# Fitting an antibody to a charged helical face of SH3 domain-binding glutamic acid-rich-like protein

This site, on SH3 domain-binding glutamic acid-rich-like protein, is mostly helical and sets lysine, arginine and glutamate side chains among leucine and tyrosines. A binder must cover the nonpolar surface while compensating the charged groups for any water they lose.

Target sequence: MVIKVYFSSVTGIPEVNSRQKLLYSILETKQIKYAIVDVSQDSNKDEKEYMIKYATQSGGTKSQPNPEVPFTPQIFNDGVYCGDYNSFEVANELGTLKEFLKING

The binder is an antibody Fv with heavy (HC) and light (LC) chains, each numbered sequentially. Residues without a chain label belong to the target.

Starting design: VH: QVQLVQSGAEVKKPGASVKVSCKASGYSFTRHWLGWFRQAPGQGLEWIGDILVKANLTNYNEIFKGKATMTADTSTNTAYMELSSLRSEDTAVYYCSRLDPDLFFDYWGQGTLVTVSS VL: DIQMTQRPDSLSASVGDRVTMSCKSSQSLYLSNNNKNLLTWYQQKPGQPPKLLIYWASNRASGVPDRFSGSGSGTDFTFTISSLQPEDIATYYCQNIFDYPETFGQGTKVEIK

The two are predicted to dock like this:
Amino acid sequence: MVIKVYFSSVTGIPEVNSRQKLLYSILETKQIKYAIVDVSQDSNKDEKEYMIKYATQSGGTKSQPNPEVPFTPQIFNDGVYCGDYNSFEVANELGTLKEFLKING
Amino acid sequence: QVQLVQSGAEVKKPGASVKVSCKASGYSFTRHWLGWFRQAPGQGLEWIGDILVKANLTNYNEIFKGKATMTADTSTNTAYMELSSLRSEDTAVYYCSRLDPDLFFDYWGQGTLVTVSS
Amino acid sequence: DIQMTQRPDSLSASVGDRVTMSCKSSQSLYLSNNNKNLLTWYQQKPGQPPKLLIYWASNRASGVPDRFSGSGSGTDFTFTISSLQPEDIATYYCQNIFDYPETFGQGTKVEIK
Repeated sequence: MVIKVYFSSVTGIPEVNSRQKLLYSILETKQIKYAIVDVSQDSNKDEKEYMIKYATQSGGTKSQPNPEVPFTPQIFNDGVYCGDYNSFEVANELGTLKEFLKING
Repeated sequence: QVQLVQSGAEVKKPGASVKVSCKASGYSFTRHWLGWFRQAPGQGLEWIGDILVKANLTNYNEIFKGKATMTADTSTNTAYMELSSLRSEDTAVYYCSRLDPDLFFDYWGQGTLVTVSS
Repeated sequence: DIQMTQRPDSLSASVGDRVTMSCKSSQSLYLSNNNKNLLTWYQQKPGQPPKLLIYWASNRASGVPDRFSGSGSGTDFTFTISSLQPEDIATYYCQNIFDYPETFGQGTKVEIK
């Protein structure tokens, strides 16, 4: 089981930066093991294409609710799409984060 | 008790490098963001960058890219910040601080004065 | 970069006075998913590191006296000391935690008349 977080280290969208920081803080607090992929790096071009193809939730923000390319962060488990930050945050608030991440337990 | 203890004051010549340390105790060092800041004499605070050791993530203020390098040693729970090619305007007190998971810097190191003079 | 502007640069007040200062950001600091404004207030005395007073614009940090308060939303924030005490002589800073660089205001220096 490999939780994979697609993120961008270079973004012009301030809400995305805050979301990514909060996401890592939540995962660390709950001691959930994960790997990261920086989609802004040229070496991760294939991973970025994978994220764009399979991330069906836009990750929209208040200022940009319908982006043409899904905003990071986007979360996968063993290649299976879990959701965007909006869905992650709802699951965390409802106490259903392990279900959202598809973690058997 | 959460505690951040920084290395002592340094006096350097222009062109040299300095490595400031920040030893963490009383919390899970690798699972919290740690920020680095500076404050020139009589001036305000500048954010240099932050590091999340467990995730191997670093973020730098653009003005410090190529100038500052942040690293950590998990065996000693110590964060480091190296400043290269020192100039007189790099004279400042340098701080480390822990970011609470709810995004606020709650514990600060005591500060490290770096003086750059010829 | 988000610019943080504090007003005034300095002020003088008497013990017991209500002291108010402002912090204005060039962009909204409101994180909609969490309904929080990612703005922090610090007190700094000479020779000391900053001390956290207020987080998320209005939440008082643990152990901080209730004479210190913060308010505001979006781009306009206010910090208040309801009854100034001699030990409150310091410089007060606001900081954006919403986006990098996580910039500070230039500070407001509080002095006793």

All structures and binding effects here are computed, not measured, and may be mistaken. Each candidate is built on and compared with the baseline, the best design so far.

## Candidate 1: LC leucine 38 to asparagine

This variant is predicted to bind far less strongly than the baseline, and no reliable complex emerges. LC Leu38, in CDR-L1, only grazes Ser18, so its contacts do not explain the loss. It may support the loop's shape.

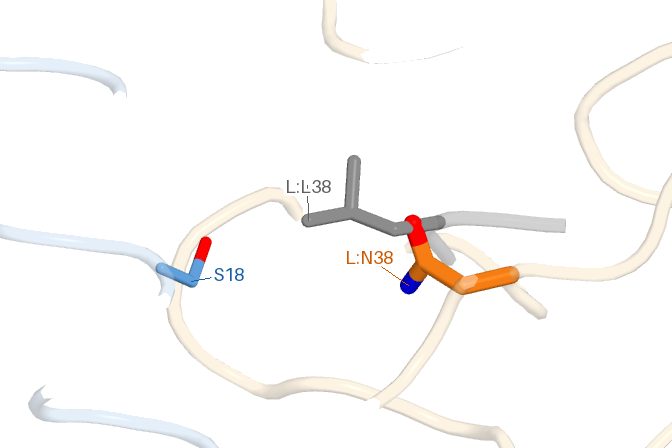
LC leucine 38 to asparagine near Ser18, with the old side chain gray, the new one orange and target residues blue. Each close-up shows one of several predicted models, with close polar atoms joined by dashes; only those that persist from model to model count as bonds in the text.

## Candidate 2: HC tryptophan 33 to phenylalanine, LC tyrosine 100 to aspartate

The calculation suggests better binding, and this pair enters the baseline. In CDR-H1, HC Trp33 rests against Lys21, while the smaller phenylalanine meets both Lys21 and Tyr24. In CDR-L3, LC Tyr100 has no steady contact, but aspartate hydrogen-bonds to Asn17 and forms a salt bridge with Lys21.

That lysine now has three acidic partners, including HC Asp50 and LC Glu102. The gains apparently outweigh two lost contacts, HC Leu57 with Ile36 and HC Leu99 with Lys21, though neither mutation can be credited alone.

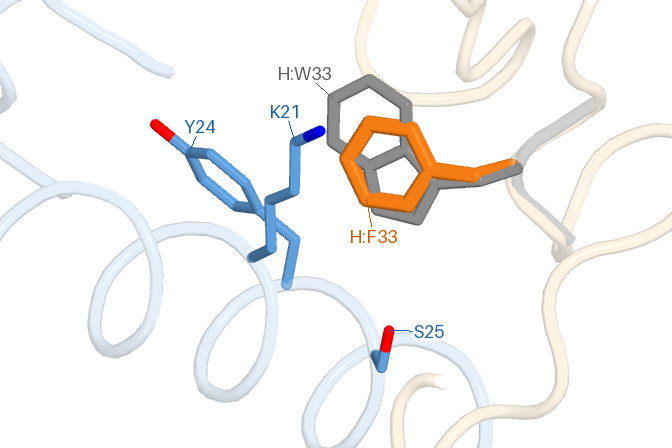
HC tryptophan 33 to phenylalanine, with Lys21, Tyr24 and Ser25.

## Candidate 3: HC lysine 54 to tyrosine

This mutation is likely detrimental to binding and is set aside. HC Lys54, in CDR-H2, lies against Glu28. Tyrosine keeps that contact, packs against Tyr34 and hydrogen-bonds to its backbone, while HC Ala55 and HC Leu57 reach Ile36. Added contacts thus need not help; perhaps a positive charge near Glu28 is worth more.

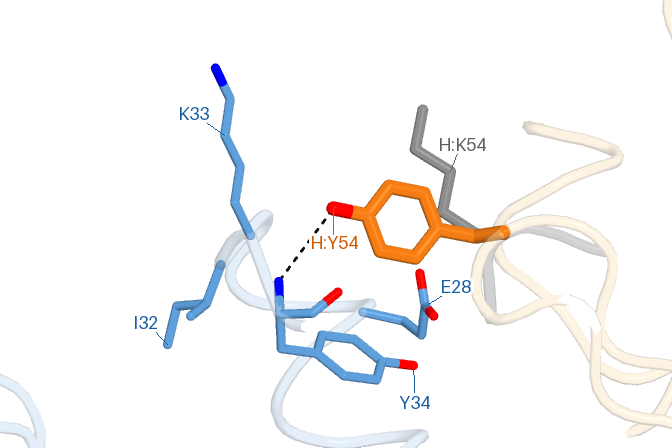
HC lysine 54 to tyrosine, with Glu28, Ile32, Lys33 and Tyr34.

## Candidate 4: HC leucine 103 to phenylalanine, LC asparagine 33 to leucine

Predicted binding falls sharply, with no dependable pose, so the baseline stands. HC Leu103, in CDR-H3, packs against Lys21 and Leu22, where a rigid ring might not fit. LC Asn33, in CDR-L1, touches Tyr85 and hydrogen-bonds to Arg19 and Asn86, bonds a leucine side chain cannot make. Either mutation could be responsible.

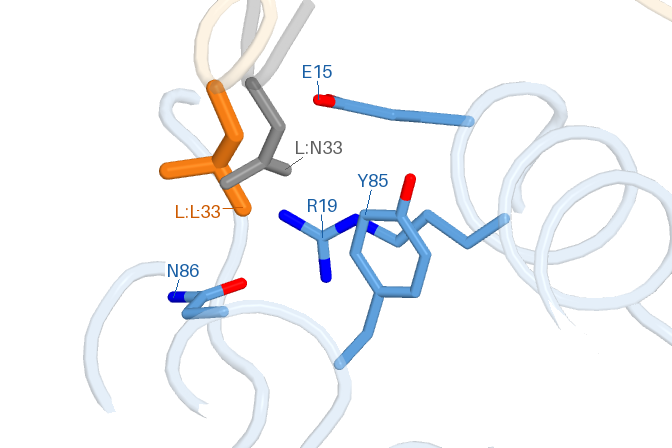
LC asparagine 33 to leucine, with Glu15, Arg19, Tyr85 and Asn86.

## Candidate 5: HC arginine 31 to leucine

Modelled recognition of the target is much poorer, and the arginine stays. In CDR-H1, HC Arg31 packs against Glu28 and Gln31 and forms a salt bridge with Glu28. Leucine keeps only the packing on Glu28, although HC Leu57 regains Ile36. Covering a carboxylate while removing its countercharge is probably costly.

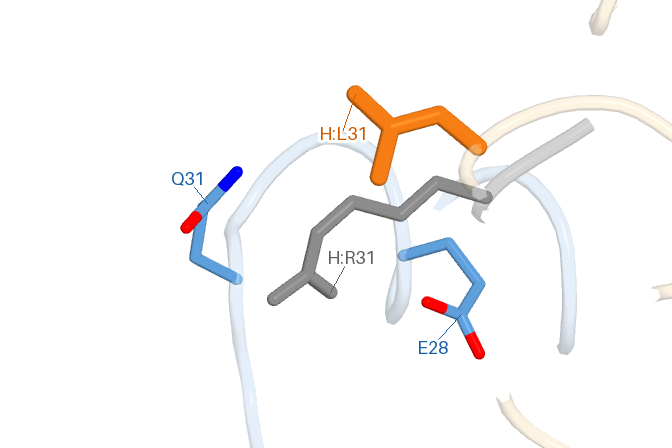
HC arginine 31 to leucine, with Glu28 and Gln31.

## Candidate 6: HC leucine 57 to glutamate, LC phenylalanine 98 to tryptophan

This variant is expected to bind far more weakly and is dropped; its placement is uncertain. HC Leu57, in CDR-H2, lies against Phe7 and Tyr24, an unpromising setting for a charge. LC Phe98, in CDR-L3, covers Pro14 and Glu15 while its backbone hydrogen-bonds to Ser18, and a larger ring could disturb that fit. The two effects cannot be separated.

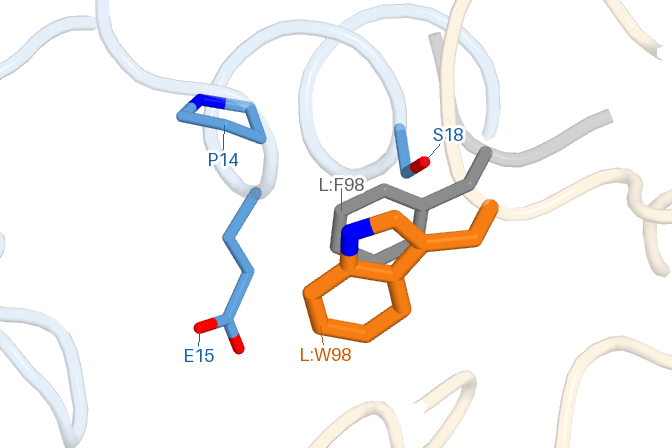
LC phenylalanine 98 to tryptophan, with Pro14, Glu15 and Ser18.

## Candidate 7: HC aspartate 50 to glycine, LC asparagine 34 to leucine

The prediction points to much poorer binding, with no credible complex, and neither mutation is kept. HC Asp50, in CDR-H2, forms a salt bridge with Lys21, and LC Asn34, in CDR-L1, hydrogen-bonds to Tyr85 and Glu89. Both polar groups vanish together, so either loss may matter.

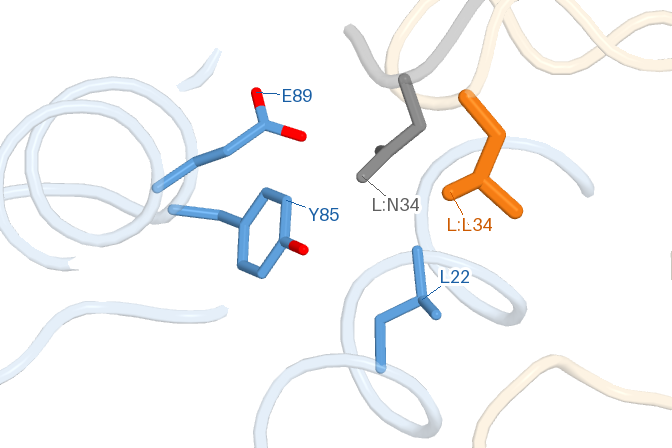
LC asparagine 34 to leucine, with Leu22, Tyr85 and Glu89.

## Candidate 8: HC aspartate 102 to serine, HC leucine 103 to arginine

This CDR-H3 pair is likely very harmful to binding and yields no trustworthy pose, leaving the baseline unchanged. HC Asp102 merely brushes Leu22, whereas HC Leu103 packs against Lys21 and Leu22. Arginine would bring positive charge toward a lysine just as a nearby acid disappears, a plausible but unconfirmed cause.

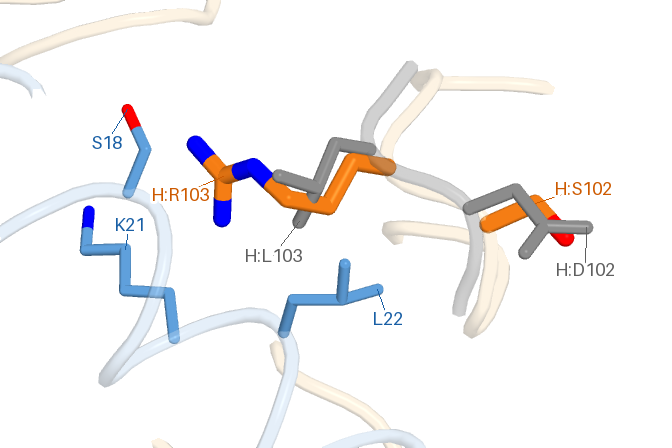
HC aspartate 102 to serine and HC leucine 103 to arginine, with Ser18, Lys21 and Leu22.

## Candidate 9: LC asparagine 33 to aspartate

Predicted binding increases, and this mutation joins the baseline. Aspartate has nearly the shape of asparagine, and it keeps the packing on Tyr85 and the hydrogen bond to Asn86. The hydrogen bond to Arg19 becomes a salt bridge. That charge pairing probably explains the gain, even though LC Ser32 loses its hydrogen bond to Glu15.

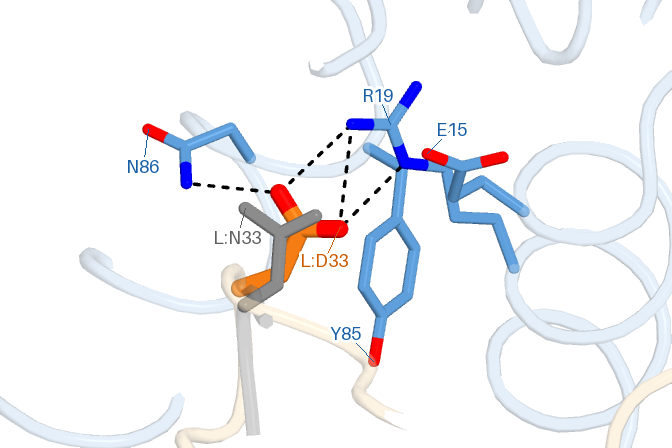
LC asparagine 33 to aspartate, with Glu15, Arg19, Tyr85 and Asn86.

## Candidate 10: HC phenylalanine 33 to tyrosine, HC leucine 103 to methionine

Computed recognition is about the same, so the baseline is retained. HC Tyr33 keeps the phenylalanine's contact with Lys21 but loses Tyr24. HC Met103, flexible and nonpolar, covers Lys21 and Leu22 as leucine does. Both conservative mutations seem tolerated, although opposing effects could cancel.

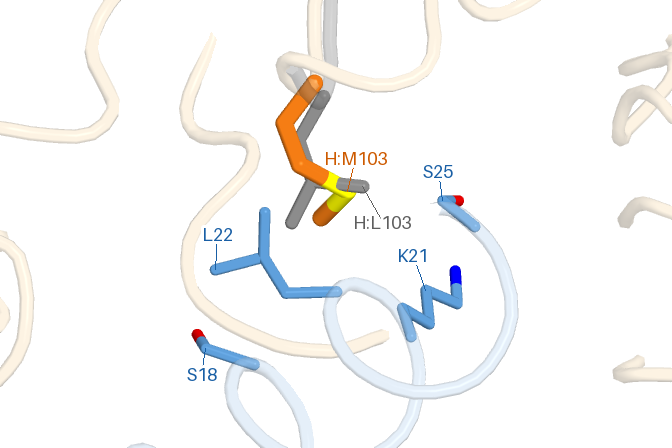
HC leucine 103 to methionine, with Ser18, Lys21, Leu22 and Ser25.

## Candidate 11: HC leucine 52 to valine

The valine variant is predicted to bind far less strongly, has no well-defined pose and is discarded. HC Leu52, in CDR-H2, packs against Tyr24 and Glu28. Valine is shorter and branches nearer the backbone, so it may fall short of them or strain the loop.

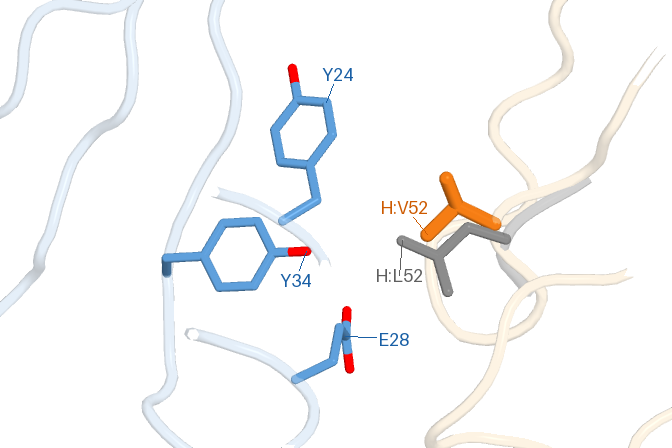
HC leucine 52 to valine, with Tyr24, Glu28 and Tyr34.

## Candidate 12: LC leucine 31 to tyrosine

Modelling suggests much poorer binding, so leucine remains. In CDR-L1, LC Leu31 touches Glu15 and Ser18, and tyrosine adds Arg19 and Leu22. LC Ser32 also gains contacts with Glu15 and Lys62, and LC Phe98 packs against Ser18.

However, LC Asp33 loses Tyr85 and Asn86, and LC Asn34 loses its hydrogen bond to Tyr85. The bulky ring appears to displace its neighbors from more valuable interactions.

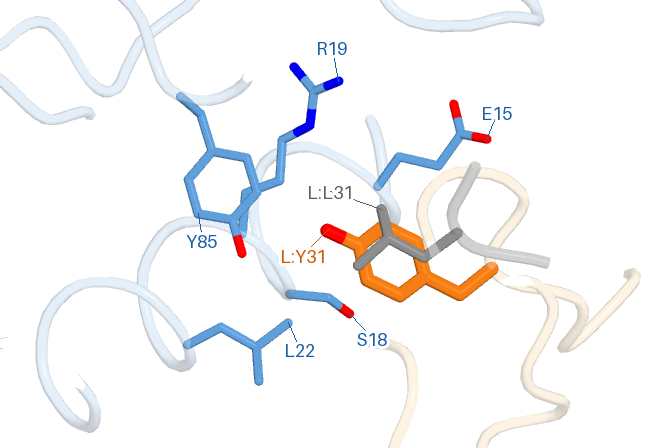
LC leucine 31 to tyrosine, with Glu15, Ser18, Arg19, Leu22 and Tyr85.

## Candidate 13: LC asparagine 34 to serine

Serine is likely unfavorable for binding and is not adopted. LC Asn34 hydrogen-bonds to Tyr85 and Glu89 and also packs against Glu89; serine keeps only the bond to Glu89. LC Asp33 gains packing on Arg19 but loses its bond to Asn86. The longer amide seems better able to span both partners.

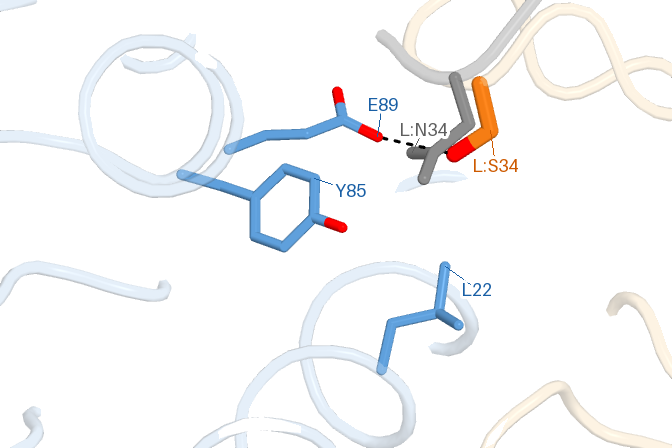
LC asparagine 34 to serine, with Leu22, Tyr85 and Glu89.

## Candidate 14: HC leucine 103 to glutamine

Predicted binding decreases, and the baseline holds. Glutamine preserves the packing against Lys21 and Leu22 and adds a hydrogen bond to Ser25. That bond may not repay the cost of stripping water from an amide. Together with the apparent tolerance of methionine, this suggests a preference for aliphatic character here.

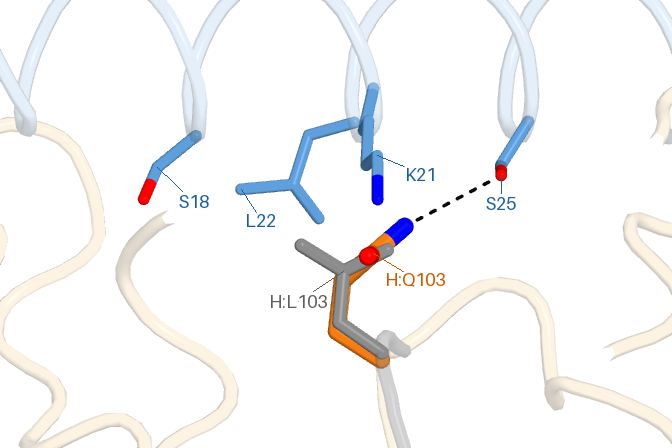
HC leucine 103 to glutamine, with Ser18, Lys21, Leu22 and Ser25.

## Candidate 15: LC aspartate 33 to valine, LC phenylalanine 98 to tryptophan

Recognition is modelled as far poorer, and the pair is rejected. LC Val33 gives up Arg19, Tyr85 and Asn86 and only skims Glu89. LC Trp98 loses Pro14, Glu15 and the backbone hydrogen bond, scarcely reaching Ser18. LC Asn34 also loses its contacts. Both LC loops loosen their hold, but since tryptophan is never tested alone, its share is unknown.

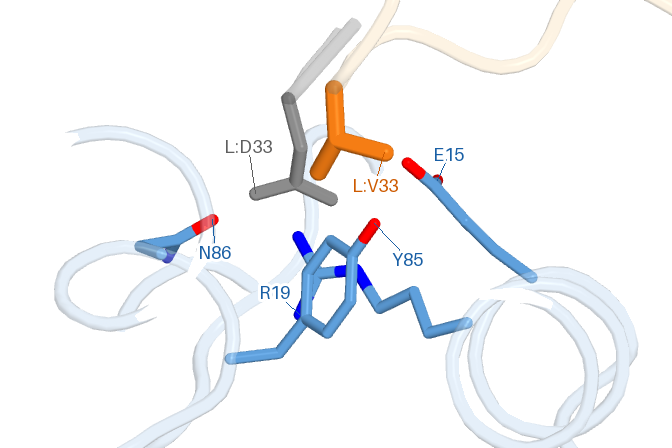
LC aspartate 33 to valine, with Glu15, Arg19, Tyr85 and Asn86.

## Candidate 16: HC aspartate 50 to leucine

This variant is computed to bind much less strongly and is not kept. The salt bridge to Lys21 gives way to a glancing contact, and HC Leu52 loses Glu28. Although Lys21 has other acidic partners, this single mutation suggests that they cannot stand in for HC Asp50.

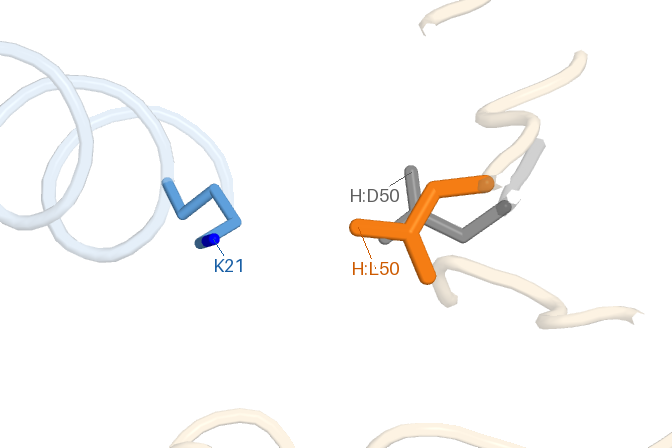
HC aspartate 50 to leucine, with Lys21.

## What the target asks of a binder

The best design is candidate 9, which carries HC tryptophan 33 to phenylalanine, LC tyrosine 100 to aspartate and LC asparagine 33 to aspartate. It is predicted to bind far better than the start, with a confidently modelled interface.

Final design: VH: QVQLVQSGAEVKKPGASVKVSCKASGYSFTRHFLGWFRQAPGQGLEWIGDILVKANLTNYNEIFKGKATMTADTSTNTAYMELSSLRSEDTAVYYCSRLDPDLFFDYWGQGTLVTVSS VL: DIQMTQRPDSLSASVGDRVTMSCKSSQSLYLSDNNKNLLTWYQQKPGQPPKLLIYWASNRASGVPDRFSGSGSGTDFTFTISSLQPEDIATYYCQNIFDDPETFGQGTKVEIK

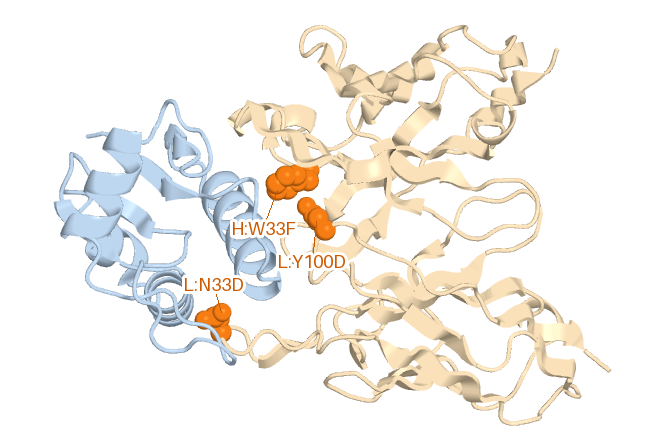
The final complex, with the target pale blue, the binder pale orange and side chains that differ from the start as orange spheres.

The predictions favor matched charges: HC Asp50 at Lys21, LC Asp33 at Arg19 and HC Arg31 at Glu28, with HC Lys54 nearby. LC Asp100 and LC Glu102 complete the acidic group around Lys21, though neither is tested alone. At Tyr85 and Glu89, the amide of LC Asn34 is preferred to a shorter hydroxyl.

Around these polar contacts, the predictions favor well-fitted nonpolar side chains: leucine at HC 52, LC 31 and LC 38, and leucine or perhaps methionine at HC 103. Paired mutations give weaker support for an aromatic ring at HC 33, leucine at HC 57 and phenylalanine at LC 98. They argue against replacing salt bridges with hydrocarbon, shortening HC Leu52, making HC 103 polar, or adding bulk that gains contacts at the expense of its neighbors.